# A nanobody at the surface of ribosomal protein eS24

Let's begin with a tyrosine. It sat in a helix of our target, small ribosomal subunit protein eS24 from an unclassified Candidatus Bathyarchaeota archaeon, with two loops of a nanobody gathered around it. All structures and binding outcomes here were computed predictions, and nothing was measured at the bench.

The target: MDIEVLEEFYNPLLERREVRFQVKHPGSATPERFKVRQALREVFNVDLDRLFILRLVTKTGMNVSEGICHIYENPENVKYLVPRHIYVKNLPPEERAKLKEAR

The starting nanobody: QVQLVETGGGLVQPGGSLRLSCTASGFDVKDNSMTWYRQAPGKQRELVAVILALNGKTNYTDSVRGRFTISRDNTKNMVYLQMNSLKPEDTAVYYCNVLDGDSWGQGTQVTVSS

Predicted complex (target, then binder):
């Protein structure tokens, strides 16, 4: 998959970078959200605990997905700024499975 | 299902004060970081103030810091914006929202004119 950064804005009130991006995946199905998150980590050279995908949408019948991710200056702000349902969607599949079994 | 109703706007002279109120339904204000945005005619909506979930810390854009105060009442499920020392540049429609939310109310008009 190929990642293209379309826009980036620094939000000083929230101390985060707000990034709009595209994922081009010719000949492939829609990529798994965690794999996209890992690719973005490599693009921005940041730890995963600072980077969260807010939205990722694939256009029907197309090999392109568009998304928004946020990169936090301080990972300790994540618990205040990232809702639980977004946080869970960003977890690796095995960690999501553990949360389901833990109730 | 998420609804936001802003009230308290009006016409005020420079140097005056207004208190905006936001009634939220469909979610609990205490569990969410809450924001105020404003939008002047022909301009993009801009983030003005935030109050964080859990710890209640606040932050503001530089143009309003020291003049505006965001607060909340978790028992009434309301968010407030106290606006002091108002300037003509503060003229806009003001909106509250949950942080990163995509459901918007009608907003409340604030007009600062001599």
């Amino acid at each position: 998959m190929d990642i293209e950064v379309l826009e980036e804005f620094y939000n000083p009130l929230l101390e985060r970078r707000e990034v709009r991006f595209q994922v081009k995946h010719p000949g492939s199905a829609t990529p798994e959200r965690f794999k996209v998150r890992q690719a973005l980590r490599e693009v921005f050279n940041v730890d995963l605990d600072r980077l969260f995908i807010l939205r990722l949408v694939t256009k029907t019948g197309m090999n392109v997905s568009e998304g928004i991710c946020h990169i936090y200056e301080n990972p300790e702000n994540v618990k205040y700024l990232v809702p639980r349902h977004i946080y869970v969607k960003n977890l690796p599949p095995e960690e999501r499975a553990k949360l389901k079994e833990a109730r | 299902q998420v609804q936001l109703v802003e009230t308290g706007g009006g016409l005020v002279q420079p140097g005056g004060s207004l208190r905006l109120s936001c009634t939220a339904s469909g979610f609990d204000v205490k569990d969410n970081s809450m924001t105020w945005y404003r939008q002047a005619p022909g301009k993009q909506r801009e983030l003005v103030a935030v109050i964080l979930a859990l710890n209640g810390k606040t932050n503001y854009t530089d143009s309003v810091r020291g003049r505006f105060t965001i607060s909340r009442d978790n028992t009434k499920n309301m968010v407030y914006l106290q606006m002091n020392s108002l300037k003509p540049e503060d003229t806009a429609v003001y909106y509250c929202n949950v942080l990163d939310g995509d459901s918007w109310g009608q907003g409340t008009q604030v007009t600062v004119s001599s």

Numbering runs sequentially along each chain, without an antibody scheme, making our tyrosine the target's Tyr80. The binder's Leu52, Leu54 and Asn55 rested against it, while Ser33 hydrogen-bonded to its backbone. The target also offered nonpolar surface at Leu13, Leu14, Leu81 and its own Leu54, and a positive charge at Arg16. Each mutant was built on the running best and compared with it.

## The CDR2 and CDR3 contacts

The short version for Leu52Phe, in CDR2: binding was predicted to be worse. Leucine had touched the target's Tyr80 and Leu81, whereas phenylalanine touched Leu14 and Leu81. The rigid ring apparently fitted differently, and gaining Leu14 may not have repaid losing Tyr80.

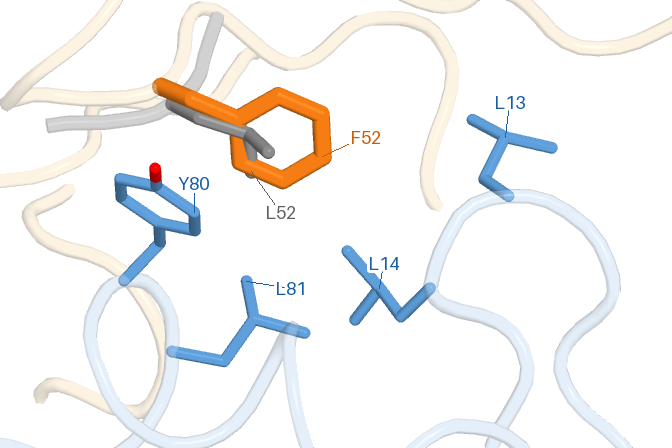
Leu52Phe, with the old side chain gray, the new one orange, and target Leu13, Leu14, Tyr80 and Leu81 blue. Here and below, any dashes link polar atoms that lie close in one sampled model; some don't hold up in repeat predictions, and the text doesn't count them.

In the Leu99Gln mutant, the binder's predicted hold on the target was far weaker. This CDR3 leucine had bridged the target's Leu14 and Leu81, and with glutamine the binder could not be placed reliably. A polar amide was probably a poor partner for two greasy side chains.

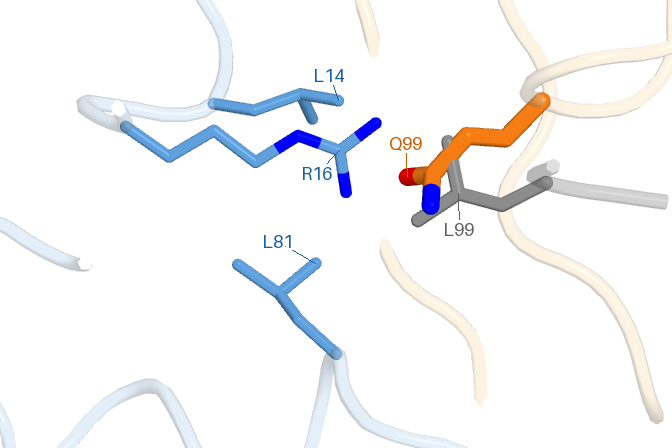
Leu99Gln beside target Leu14, Arg16 and Leu81.

When Leu99Trp was modeled, the complex was greatly destabilized. No dependable arrangement emerged, leaving us no new contacts to inspect. Tryptophan is hydrophobic but much bulkier than leucine, so size and shape presumably mattered here too.

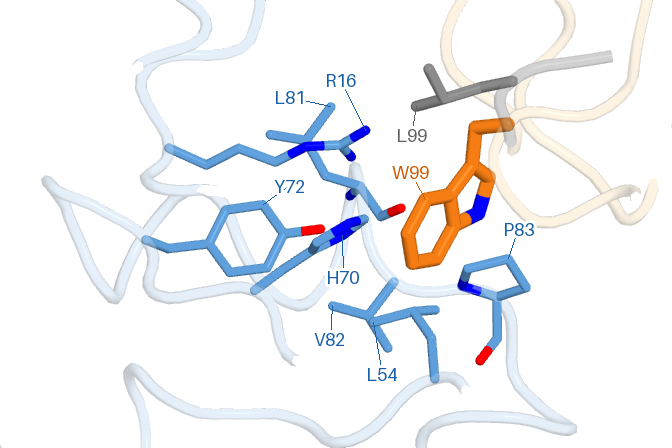
Leu99Trp with target residues including Arg16, Leu54, Leu81 and Pro83.

As far as predicted binding went, Asp100Ile was severely detrimental. This CDR3 aspartate had formed a salt bridge with the target's Arg16 and leaned on target Leu54. Isoleucine has no charge to pair with arginine, which may explain why the binder's placement became uncertain. The starting design remained the running best.

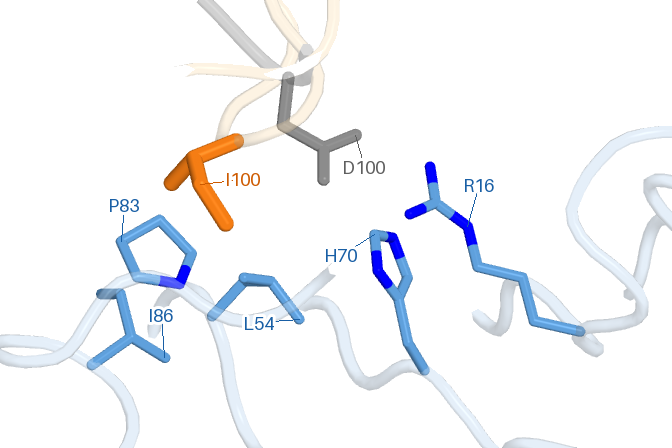
Asp100Ile with target residues including Arg16, Leu54 and His70.

## CDR1, CDR2 and the target's helix

In terms of predicted binding, Lys30Tyr made the binder superior to the running best, and it was carried forward. Neither side chain at this CDR1 position touched the target consistently, so the contacts did not explain the gain.

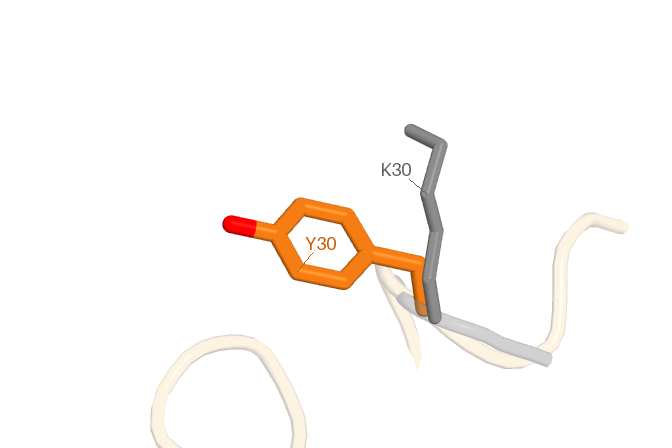
Lys30Tyr, with no target residue near enough to draw.

Carrying Asn32Tyr and Leu52Met, the binder formed a modeled interaction stronger than that of the running best, and both were kept. In CDR1, Asn32 had lacked a steady partner, whereas tyrosine lay against the target's Pro83. Methionine preserved leucine's contacts with target Tyr80 and Leu81. Aromatic rings often stack well on proline, but because the mutations arrived together, we could credit neither alone.

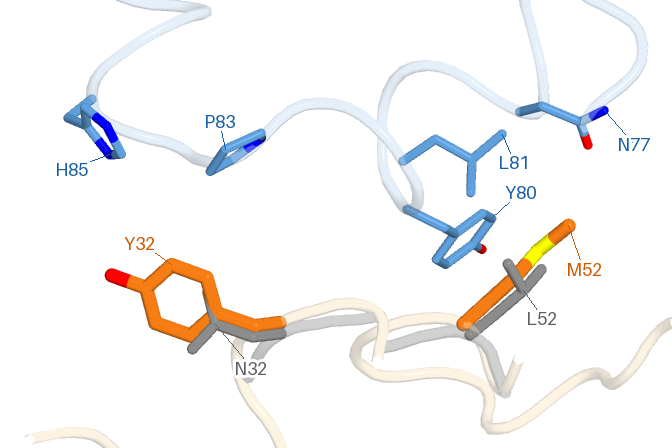
Asn32Tyr and Leu52Met with target residues including Tyr80, Leu81 and Pro83.

The short version for Asn55Phe: far worse predicted binding. Both side chains at this CDR2 position touched the target's Tyr80, so the contacts offered no clear reason. Perhaps the loop needed asparagine's small size or its tolerance for unusual backbone angles. Asparagine stayed.

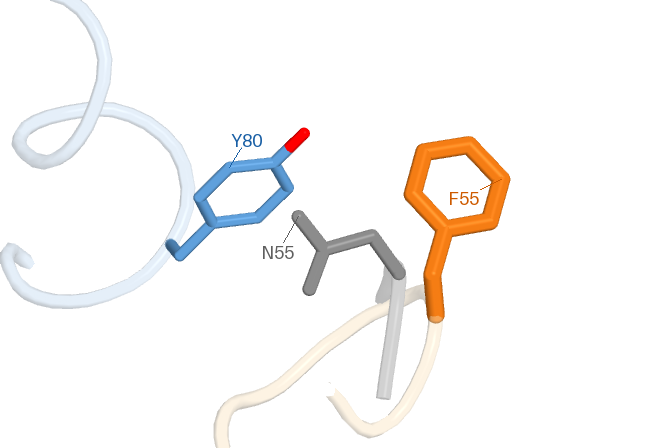
Asn55Phe beside target Tyr80.

In the Ser33Ala mutant, the binder's computed hold was stronger, giving us a new running best. Serine's hydrogen bond to the backbone of target Tyr80 disappeared, and alanine nestled against target Leu81. Meanwhile, the binder's Ala53 gained a backbone-to-backbone hydrogen bond with Tyr80. Removing a hydroxyl from CDR1 may have let CDR2 settle against the helix, trading one hydrogen bond for another.

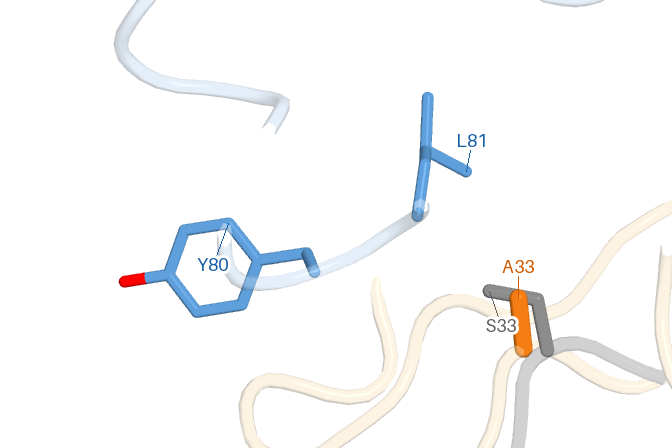
Ser33Ala beside target Tyr80 and Leu81.

## Around the target's Tyr80 and Arg16

When Ala53Lys and Asp100Ile were modeled together, the complex was greatly destabilized. Lysine kept alanine's backbone bond and packing with target Tyr80, and added a hydrogen bond to the backbone of target Val82. Isoleucine touched the target's Leu54 and Pro83, but the salt bridge to Arg16 was gone. Since Asp100Ile alone had been very damaging earlier, it was the likelier cause, and lysine's own effect remained unknown.

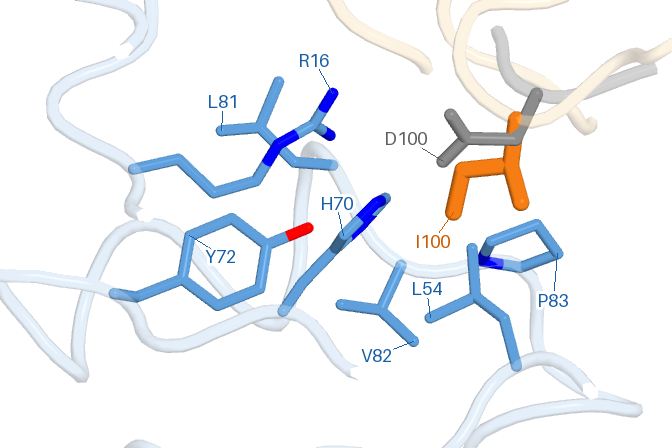
Asp100Ile in the double mutant, with target residues including Arg16, Leu54, Val82 and Pro83.

As far as expected binding went, Asp100Gly was strongly detrimental. Glycine kept neither the salt bridge to target Arg16 nor the contact with target Leu54, and the binder's Tyr32 also came away from target Pro83. The aspartate may therefore have helped position more than its own loop.

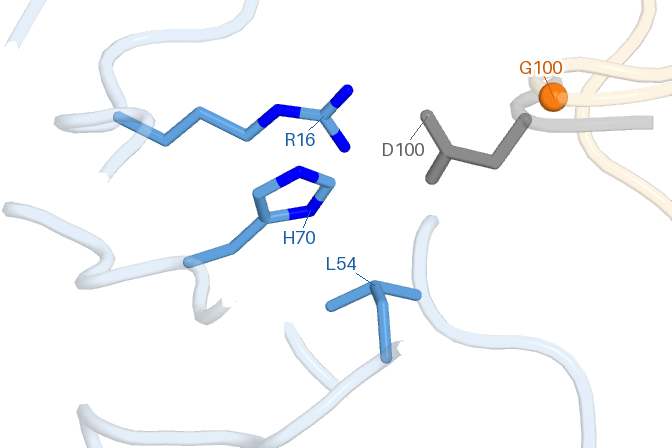
Asp100Gly with target Arg16, Leu54 and His70.

In terms of predicted binding, Leu54Asp with Leu99Phe made the binder far inferior to the running best. The binder's Leu54 had rested on target Tyr80, and its Leu99 on target Leu14 and Leu81; the mutant yielded no trustworthy bound structure. A charge beside the tyrosine, a ring crowding the leucines, or both could have been responsible. Both binder leucines stayed.

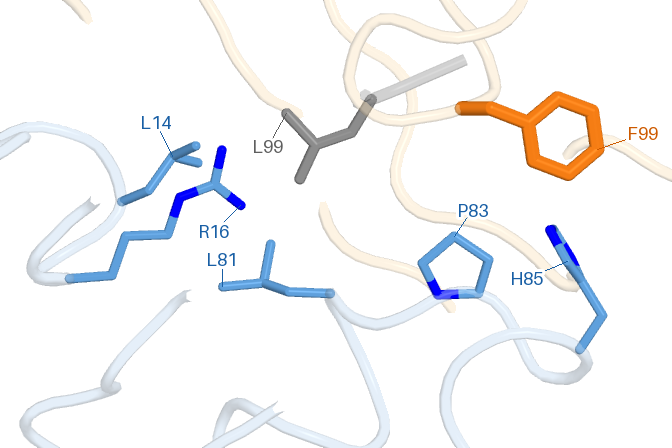
Leu99Phe in the double mutant, with target residues including Leu14, Arg16 and Leu81.

## Across the three binding loops

Carrying Asp28Thr, the binder formed a predicted interaction that roughly matched that of the running best, and the mutation was not kept. Neither residue at this CDR1 position had a lasting contact with the target, consistent with the lack of effect.

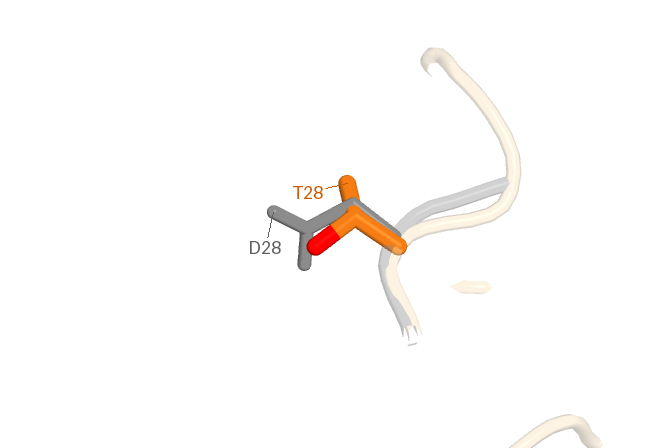
Asp28Thr, with no target residue close enough to show.

The short version for Met52Val: likely no change in predicted binding. Valine reached the target's Tyr80 and Leu81, just as methionine and leucine had. This spot seemed to accept nonaromatic, hydrophobic side chains of different lengths. Methionine remained in the running best.

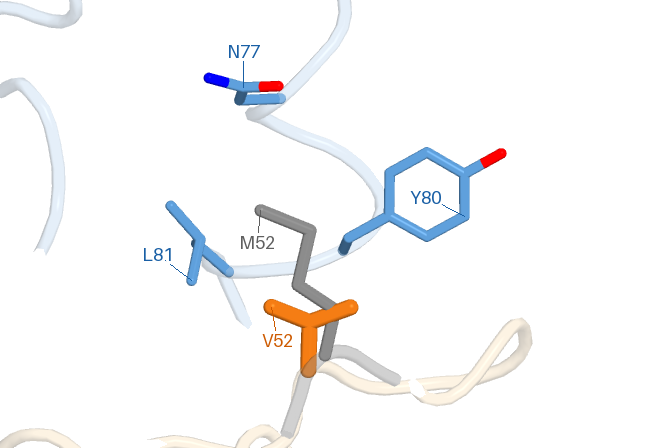
Met52Val with target Asn77, Tyr80 and Leu81.

In the Asn59Asp mutant, the binder's modeled hold was essentially unchanged. This CDR2 asparagine had lain against target Leu13 and hydrogen-bonded to its backbone, while aspartate only grazed that residue. The hydrogen bond apparently contributed little overall, although asparagine was retained.

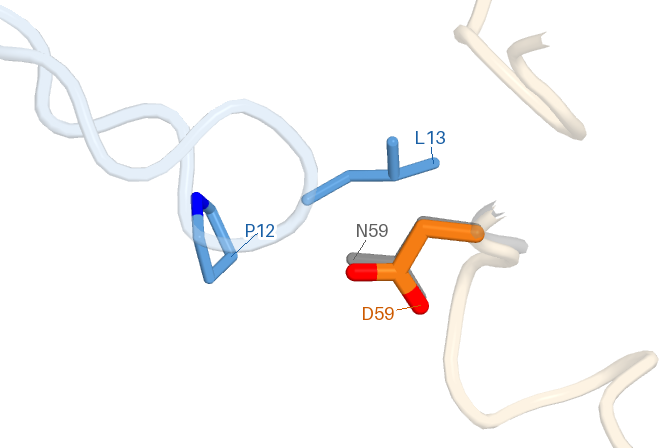
Asn59Asp beside target Pro12 and Leu13.

When Tyr32Phe was modeled, the complex was practically unaffected, so tyrosine stayed. Either ring lay against the target's Pro83, suggesting that this contact relied on the aromatic surface and did not need the hydroxyl.

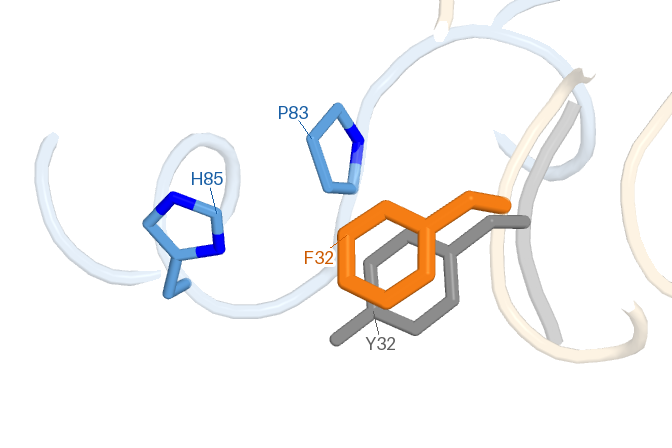
Tyr32Phe beside target Pro83 and His85.

As far as computed binding went, Asp100Asn was detrimental, and it was set aside. Asparagine still touched target Leu54, but offered target Arg16 a hydrogen bond in place of the salt bridge. Notice that the loss was milder than with isoleucine or glycine: a similar shape and a polar contact seemed to make up for only part of the missing charge.

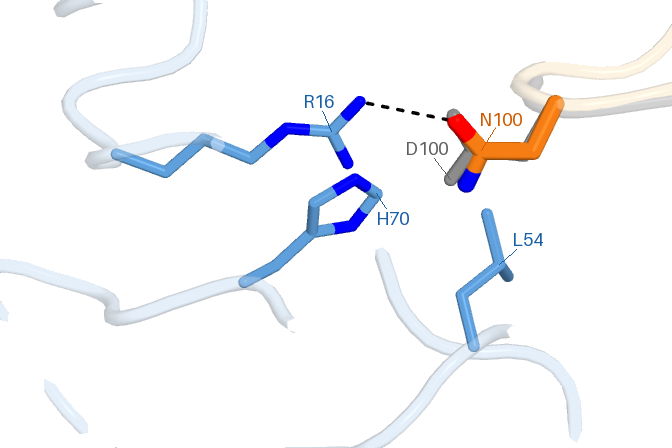
Asp100Asn with target Arg16, Leu54 and His70.

## The whole interface

The best design overall carried Lys30Tyr, Asn32Tyr, Ser33Ala and Leu52Met. It was predicted to bind far better than the starting nanobody, with a confidently modeled interface.

Its sequence: QVQLVETGGGLVQPGGSLRLSCTASGFDVYDYAMTWYRQAPGKQRELVAVIMALNGKTNYTDSVRGRFTISRDNTKNMVYLQMNSLKPEDTAVYYCNVLDGDSWGQGTQVTVSS

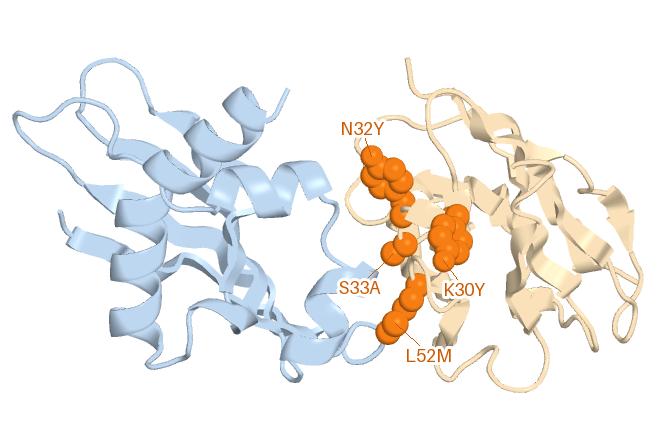
The final complex, with the target pale blue, the binder pale orange, and side chains that differ from the start as orange spheres.

So what did this target want? In CDR3, the predictions favored leucine at 99, spanning the target's Leu14 and Leu81, and a negatively charged aspartate at 100, facing its Arg16.

Around the target's Tyr80 and Leu81, they favored a small alanine at binder position 33, an aliphatic side chain such as methionine or valine at 52, and asparagine over phenylalanine at 55. Either tyrosine or phenylalanine at 32 covered target Pro83, and tyrosine at 30 was preferred for reasons unseen. The binder's Ala53 and Leu54 also met Tyr80, and its Leu47 and Val50 covered target Leu13 and Leu14, but none of these was mutated alone.

The changes to avoid, according to the predictions, were phenylalanine at 52 or 55, a polar or oversized side chain at 99, and loss of the negative charge at 100.